Nanobody design against a Bacillota lipoyl-binding domain

The target is a lipoyl-binding domain-containing protein from a Bacillota bacterium. All structures and outcomes here are computed predictions, not measurements.

Target sequence: MKIKPRFVELKVPLLTGDETLMTVGEWLVTVGDPVEIDQDLVELIFDDETFRLPSPLDGVLVAIETETGLMVEPGQVLAILEMY

Starting nanobody: QVQLQESGGGLVQAGGSLRLSCAASGSIFSIRAMGWYRQAPGKEREFVAGILGKTVTAYADSVKGRFTISRDNAKNTVYLQMNSLKPEDTAVYYCAVNTESLEGLGISEEEDYDYWGQGTQVTVSS

In silico complex, binder last:
């Protein structure tokens, strides 16, 4: 029986294979919140478009690494999730 | 490949403080978790502290409240601030990093770390 936590990094996706700068929009969850697979966690803004980035797992949001308003690149860590 | 270089060890009186540093070089963009372990003579190597990202930390019970792990991602350096040192803290301290995980990241188990430094001696006199 495992009692040690395991974590997953939520990262900015690579949209087209090109380097694309995005801005972190609204965080839809708060540190400490349970999250479910496919639940939208954060908005990312590119030009006039906003898209929502879903959770890859069931777990808990344990840290926000990149706050609203900051510019980010593909692969940059947005948050840390603890796996159930 | 990642290379790790510890520094900051030495001799200190009980109650004193030391700050350990560990600089990473090589394939530094693959580094995820960073941590510290220690090994006293005749004992098994034990977890001291680990950090993932800026704020996700874990500590061994024996050091909680006295030791603080932090990292400077711009320098790819992890630190261990050791306050209120006791003779029982005497050990070789090792820096370690995790660069790969297929099923998620741990920060508190020896198997979570795949590159290790050479170690730095900390000696706490009574």
């Amino acid at each position: 029986m495992k009692i040690k936590p395991r974590f997953v990094e939520l990262k900015v996706p690579l949209l087209t294979g090109d380097e694309t700068l995005m801005t972190v929009g609204e965080w839809l969850v708060t540190v400490g919140d349970p999250v479910e697979i496919d639940q939208d966690l954060v908005e990312l803004i590119f030009d006039d478009e906003t898209f929502r980035l879903p959770s890859p797992l069931d777990g808990v949001l344990v840290a926000i690494e990149t706050e609203t308003g900051l510019m980010v690149e593909p692969g940059q860590v947005l948050a840390i999730l603890e796996m159930y | 490949q990642v290379q790790l270089q510890e520094s900051g060890g030495g001799l200190v009186q009980a109650g004193g403080s030391l700050r350990l540093s560990c600089a990473a070089s090589g394939s530094i963009f693959s580094i995820r978790a960073m941590g510290w372990y220690r090994q006293a003579p005749g004992k098994e190597r034990e977890f001291v502290a680990g950090i993932l990202g800026k704020t996700v930390t874990a500590y061994a019970d024996s050091v909680k409240g006295r030791f603080t792990i932090s990292r400077d991602n711009a320098k790819n350096t992890v630190y261990l601030q050791m306050n209120s040192l006791k003779p029982e803290d005497t050990a070789v301290y090792y820096c370690a990093v995790n660069t790969e995980s297929l099923e998620g990241l741990g920060i508190s188990e020896e198997e979570d770390y795949d590159y290790w430094g050479q170690g730095t001696q900390v000696t706490v006199s009574s």

Numbering runs sequentially along each chain. The binder's L52 and V56 in CDR2 rest on target F7 and I80, while its K54 hydrogen-bonds to target E65. In CDR3, L105 pairs backbones with target F7, I107 leans on the same ring, and E109 and D112 form salt bridges with target K4 and R6. Each round changes the parent, the best binder so far.

1. G104->R replaces a CDR3 glycine whose backbone hydrogen-bonds to target R6. Is predicted binding weaker or stronger than the parent's? Result: Stronger, most likely, and this becomes the parent. R104 sits near the like-charged target R6, which loses its bridge to binder D112. The benefit may be indirect: binder R32 now meets target E9, and binder E100 bridges to target K11.

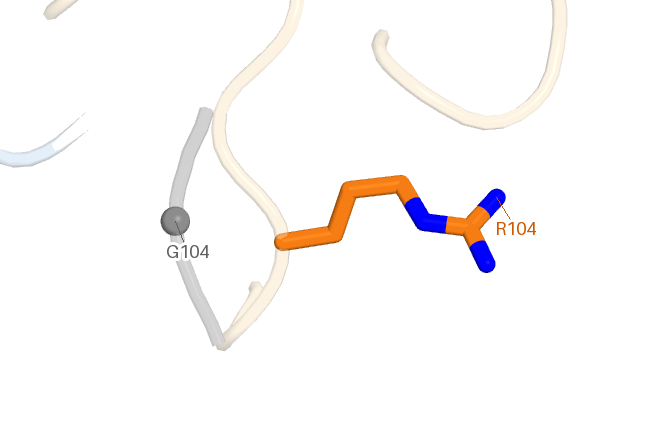
G104->R, with no target residue near enough to draw; close-ups show old side chains gray, new ones orange and target residues blue. Here and below, any dashes link polar atoms that lie close in one sampled model; some don't hold up in repeat predictions, and the text doesn't count them.

2. R32->K alters a CDR1 contact with target E9, and L105->I a contact with target F7 and E9. Is the prediction gain, loss or neutral? Result: A large loss. I105 keeps leucine's contacts and K32 bridges to target E9, but binder E100 loses target K11. These shifts hardly explain so large a drop.

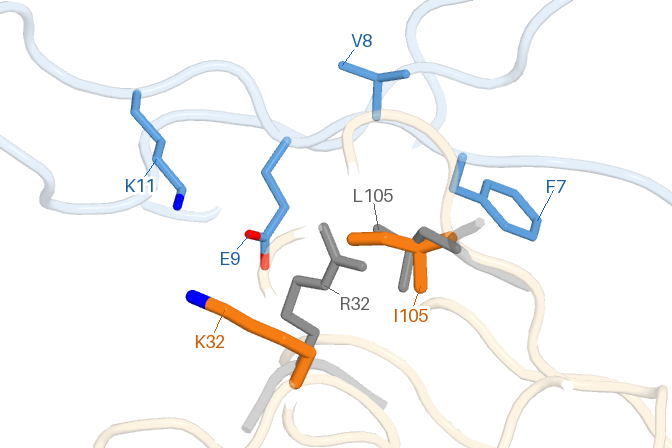
L105->I and R32->K with target F7, V8, E9 and K11.

3. S108->D replaces a CDR3 serine that grazes target K4. Can it be expected to out-bind the parent? Result: No, it falls short. D108 lies against target K4 and gains a backbone hydrogen bond, so the contacts leave the decline unexplained.

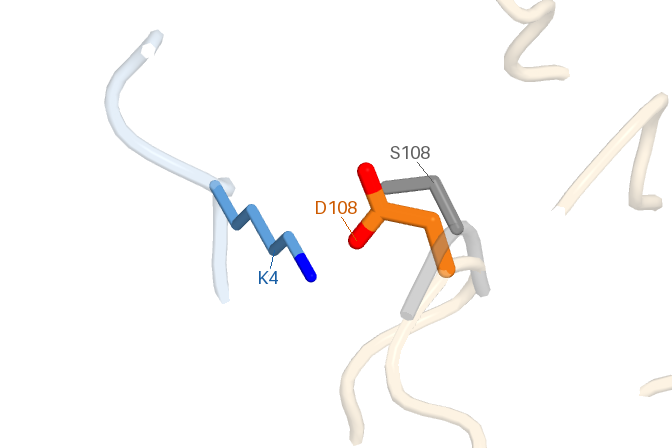
S108->D with target K4.

4. R32->K, G106->I and S108->D alter residues that respectively touch target E9, skim P5 and F7, and graze K4. Is modelled binding weaker or stronger? Result: Much weaker, most likely. The binder has no reliable placement, and no single change can be blamed.

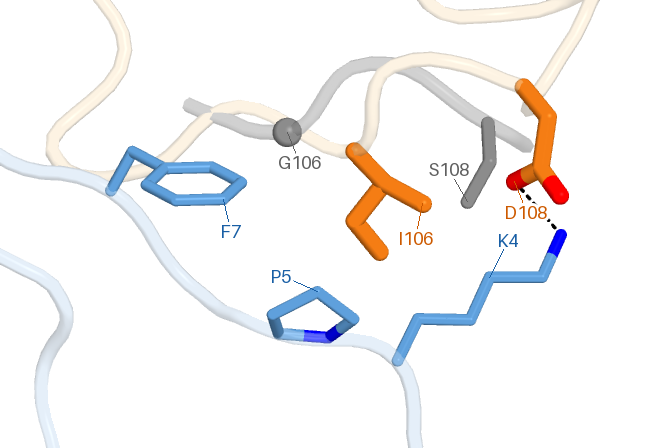
G106->I and S108->D with target K4, P5 and F7.

5. S101->D changes a CDR3 residue with no lasting contact, and E109->D shortens one lying against target K4. Is that a predicted gain, loss or neutral? Result: Loss. D109 bridges to target K4 and R6, D101 finds no partner, and binder E100 loses target K11. New salt bridges evidently do not guarantee improvement.

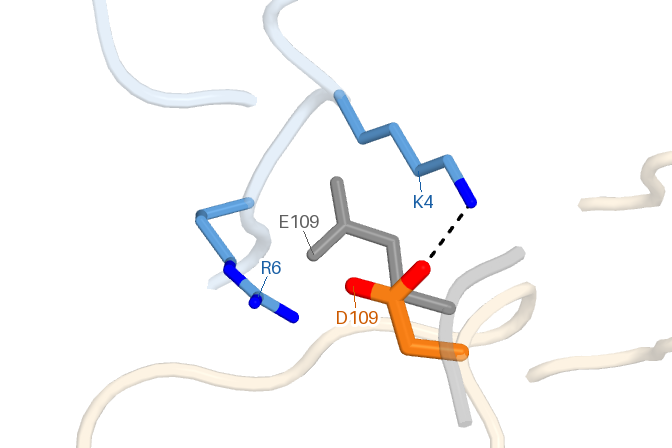
E109->D with target K4 and R6.

6. L52->Q alters a contact with target F7 and I80, and E100->D shortens the acid bridging to target K11. Can this out-bind the parent in the model? Result: No, it falls far short, with no dependable pose. A polar amide may suit that greasy patch poorly, though the shorter acid could also matter.

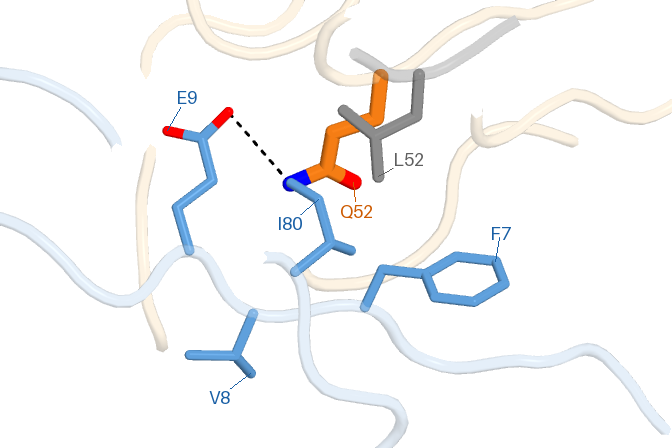
L52->Q with target F7, V8, E9 and I80.

7. R104->I, L105->I and G106->I alter neighbours that respectively sit near target R6, touch F7 and E9, and skim P5 and F7. Is predicted binding weaker or stronger? Result: Stronger, most likely, and all three carry forward. I104 packs against target R6 and M83, I105 keeps the backbone pairing, and I106 lies along target K4 and R6. Binder R32 bridges to target E9, while binder E100 loses target K11. The isoleucines plausibly cover the carbon stems of the basic side chains and favor an extended backbone, but the credit is shared.

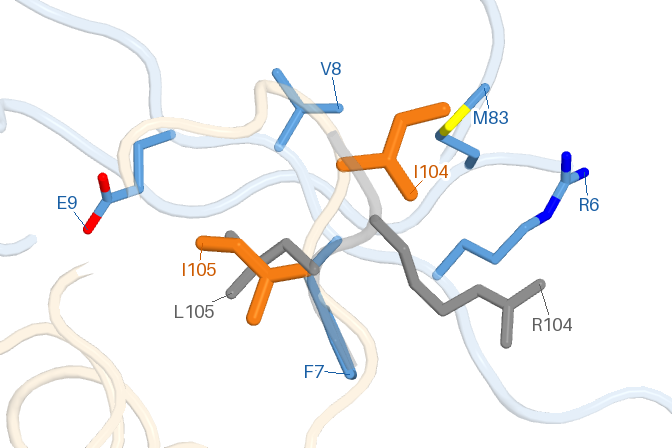
L105->I and R104->I with target R6, F7, V8, E9 and M83.

8. S108->D is tried on this parent, where serine still grazes target K4. Is the forecast gain, loss or neutral? Result: Neutral, so the parent stays. D108 gains a salt bridge and backbone hydrogen bond with target K4, perhaps offset by binder R32 losing its bridge to target E9.

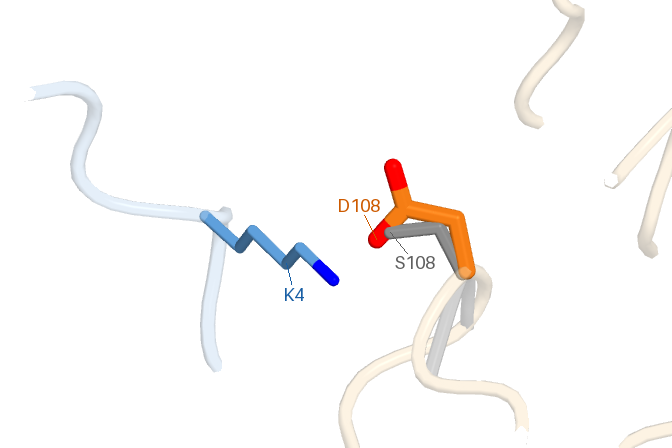
S108->D with target K4.

9. V56->A and I107->V shrink two residues on target F7, the first also touching I80. Can they be expected to beat the parent? Result: No, they fall far short. Both keep their partners, but binder I105 slips off target F7. Smaller side chains probably cover the ring less well.

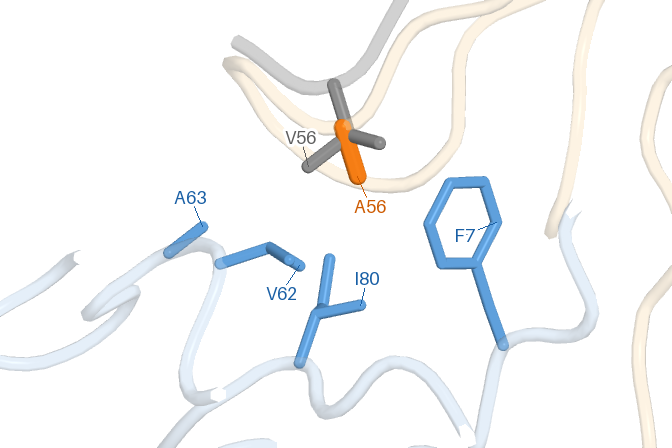
V56->A with target F7, V62, A63 and I80.

10. I104->T alters the contact with target R6 and M83, and S108->L the light touch on target K4. Is modelled binding weaker or stronger? Result: Much weaker, most likely. L108 rests on target K4, but T104 only brushes target F7, V8 and M83, and binder I105 leaves the F7 ring. Lost packing is a plausible cause.

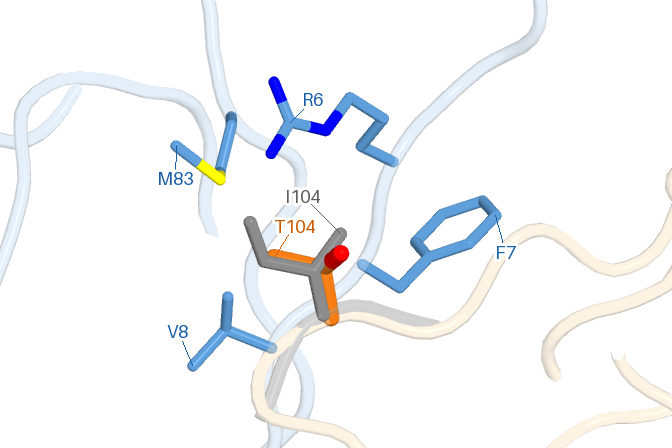
I104->T with target R6, F7, V8 and M83.

11. R32->K alone swaps the base bridging to target E9. Is the prediction gain, loss or neutral? Result: Neutral, and the parent stays. Lysine keeps the bridge, though near the like-charged target K11, so either base seems to serve in this parent.

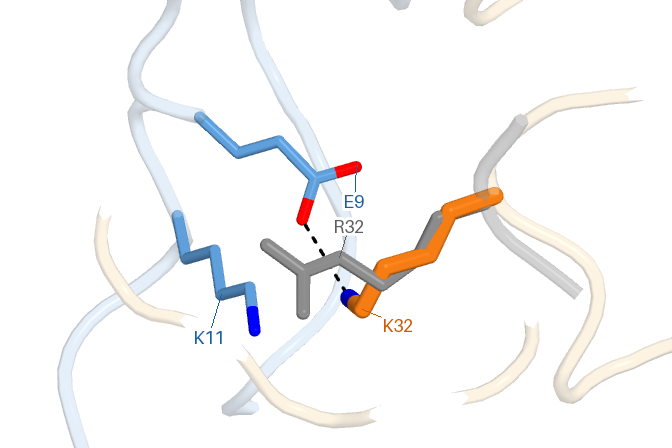
R32->K with target E9 and K11.

12. R32->N and E109->H replace the partners bridging to target E9 and K4, while G53->A enlarges a CDR2 residue skimming target E65 and I80. Can this out-bind the parent in the model? Result: No, it falls short. A53 settles against target E65 and I80, but both bridges vanish, which may outweigh the added packing.

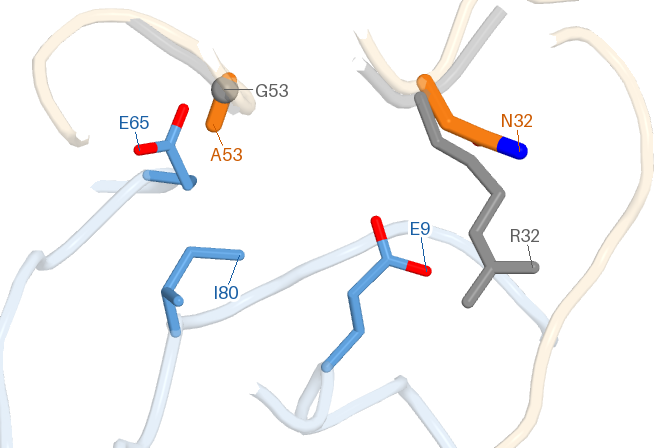
G53->A and R32->N with target E9, E65 and I80.

13. I106->F alters the residue lying along target K4 and R6. Is predicted binding weaker or stronger? Result: Much weaker, most likely. F106 keeps target R6 but loses K4, suggesting that a flat ring fits here less well than a branched chain.

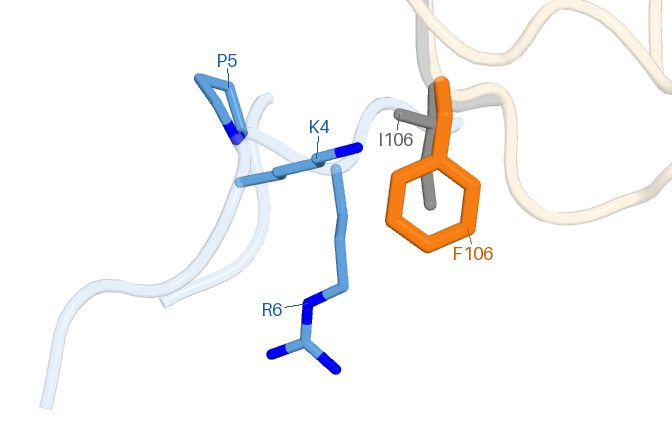
I106->F with target K4, P5 and R6.

14. L52->Y alters the contact with target F7 and I80, and I104->L that with target R6 and M83. Is the forecast gain, loss or neutral? Result: A large loss, with no trustworthy pose. Tyrosine may be too bulky, or leucine the wrong shape; the two cannot be separated.

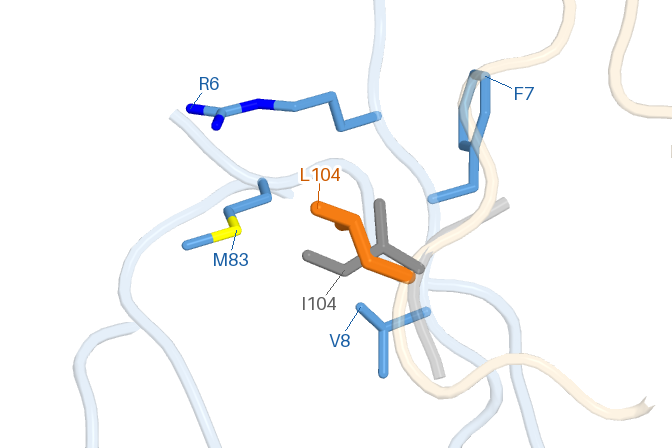
I104->L with target R6, F7, V8 and M83.

15. E103->L replaces a CDR3 residue grazing target F7 and V8, and I106->G removes the side chain on target K4 and R6. Can this be expected to out-bind the parent? Result: No, it falls short. L103 packs against target V8, but G106 merely brushes target P5 and R6, probably giving up more than is gained.

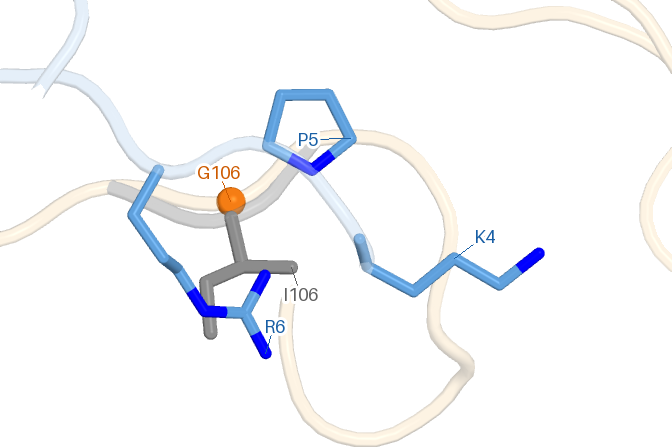
I106->G with target K4, P5 and R6.

16. N98->L and S101->D alter two CDR3 residues with no lasting target contact. Is predicted binding weaker or stronger? Result: Stronger, most likely, and both are kept. D101 bridges to target K11 despite nearby E9, while binder I105 leaves the F7 ring and binder E109 loses its bridge to target K4. The new bridge may help, though D101 made none in round 5. L98 still has no steady contact but could shape the loop.

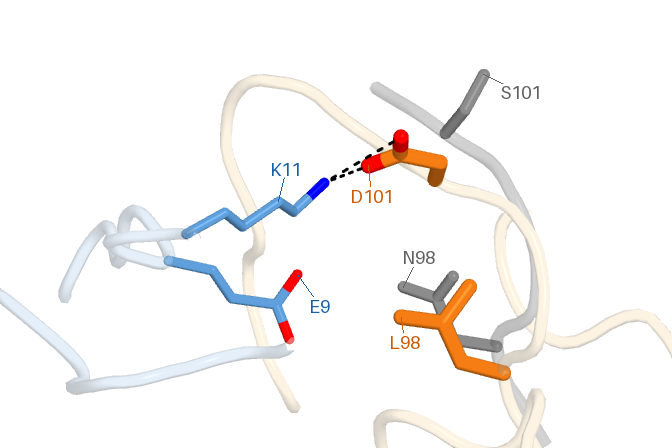
S101->D and N98->L with target E9 and K11.

Round 16 gives the best design, predicted to bind far better than the start, with a confidently modelled interface. It carries N98->L, S101->D, G104->I, L105->I and G106->I.

Final nanobody: QVQLQESGGGLVQAGGSLRLSCAASGSIFSIRAMGWYRQAPGKEREFVAGILGKTVTAYADSVKGRFTISRDNAKNTVYLQMNSLKPEDTAVYYCAVLTEDLEIIIISEEEDYDYWGQGTQVTVSS

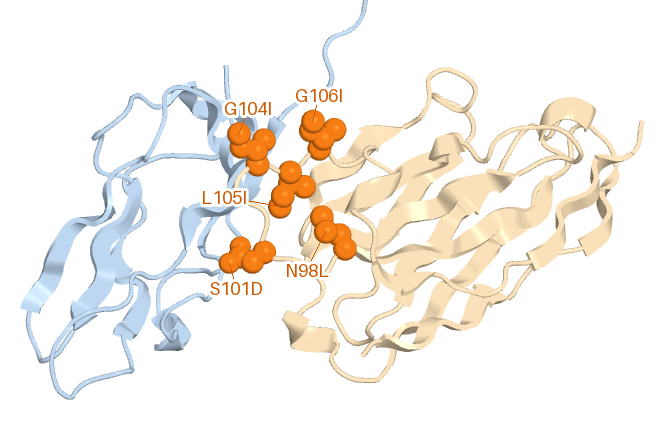
The final complex, target pale blue and binder pale orange, with side chains that differ from the start as orange spheres.

The predictions favor covering target F7 and I80 with medium-sized aliphatic side chains: binder L52 and V56 on both, and I107 on F7. They favor isoleucines at binder 104 to 106, pairing backbones with target F7 and packing against K4, R6, E9 and M83. Around this core, the best model keeps binder K54 hydrogen-bonded to target E65, a base at binder 32 for target E9, and acids at binder 101 and 61 for target K11 and K2.

The predictions argue against a ring at binder 106 and show no benefit from aspartate at 108. Less certainly, since these changes came in combination, they disfavor shrinking binder 56, 106 or 107, putting glutamine or tyrosine at 52, and replacing I104 with threonine or leucine.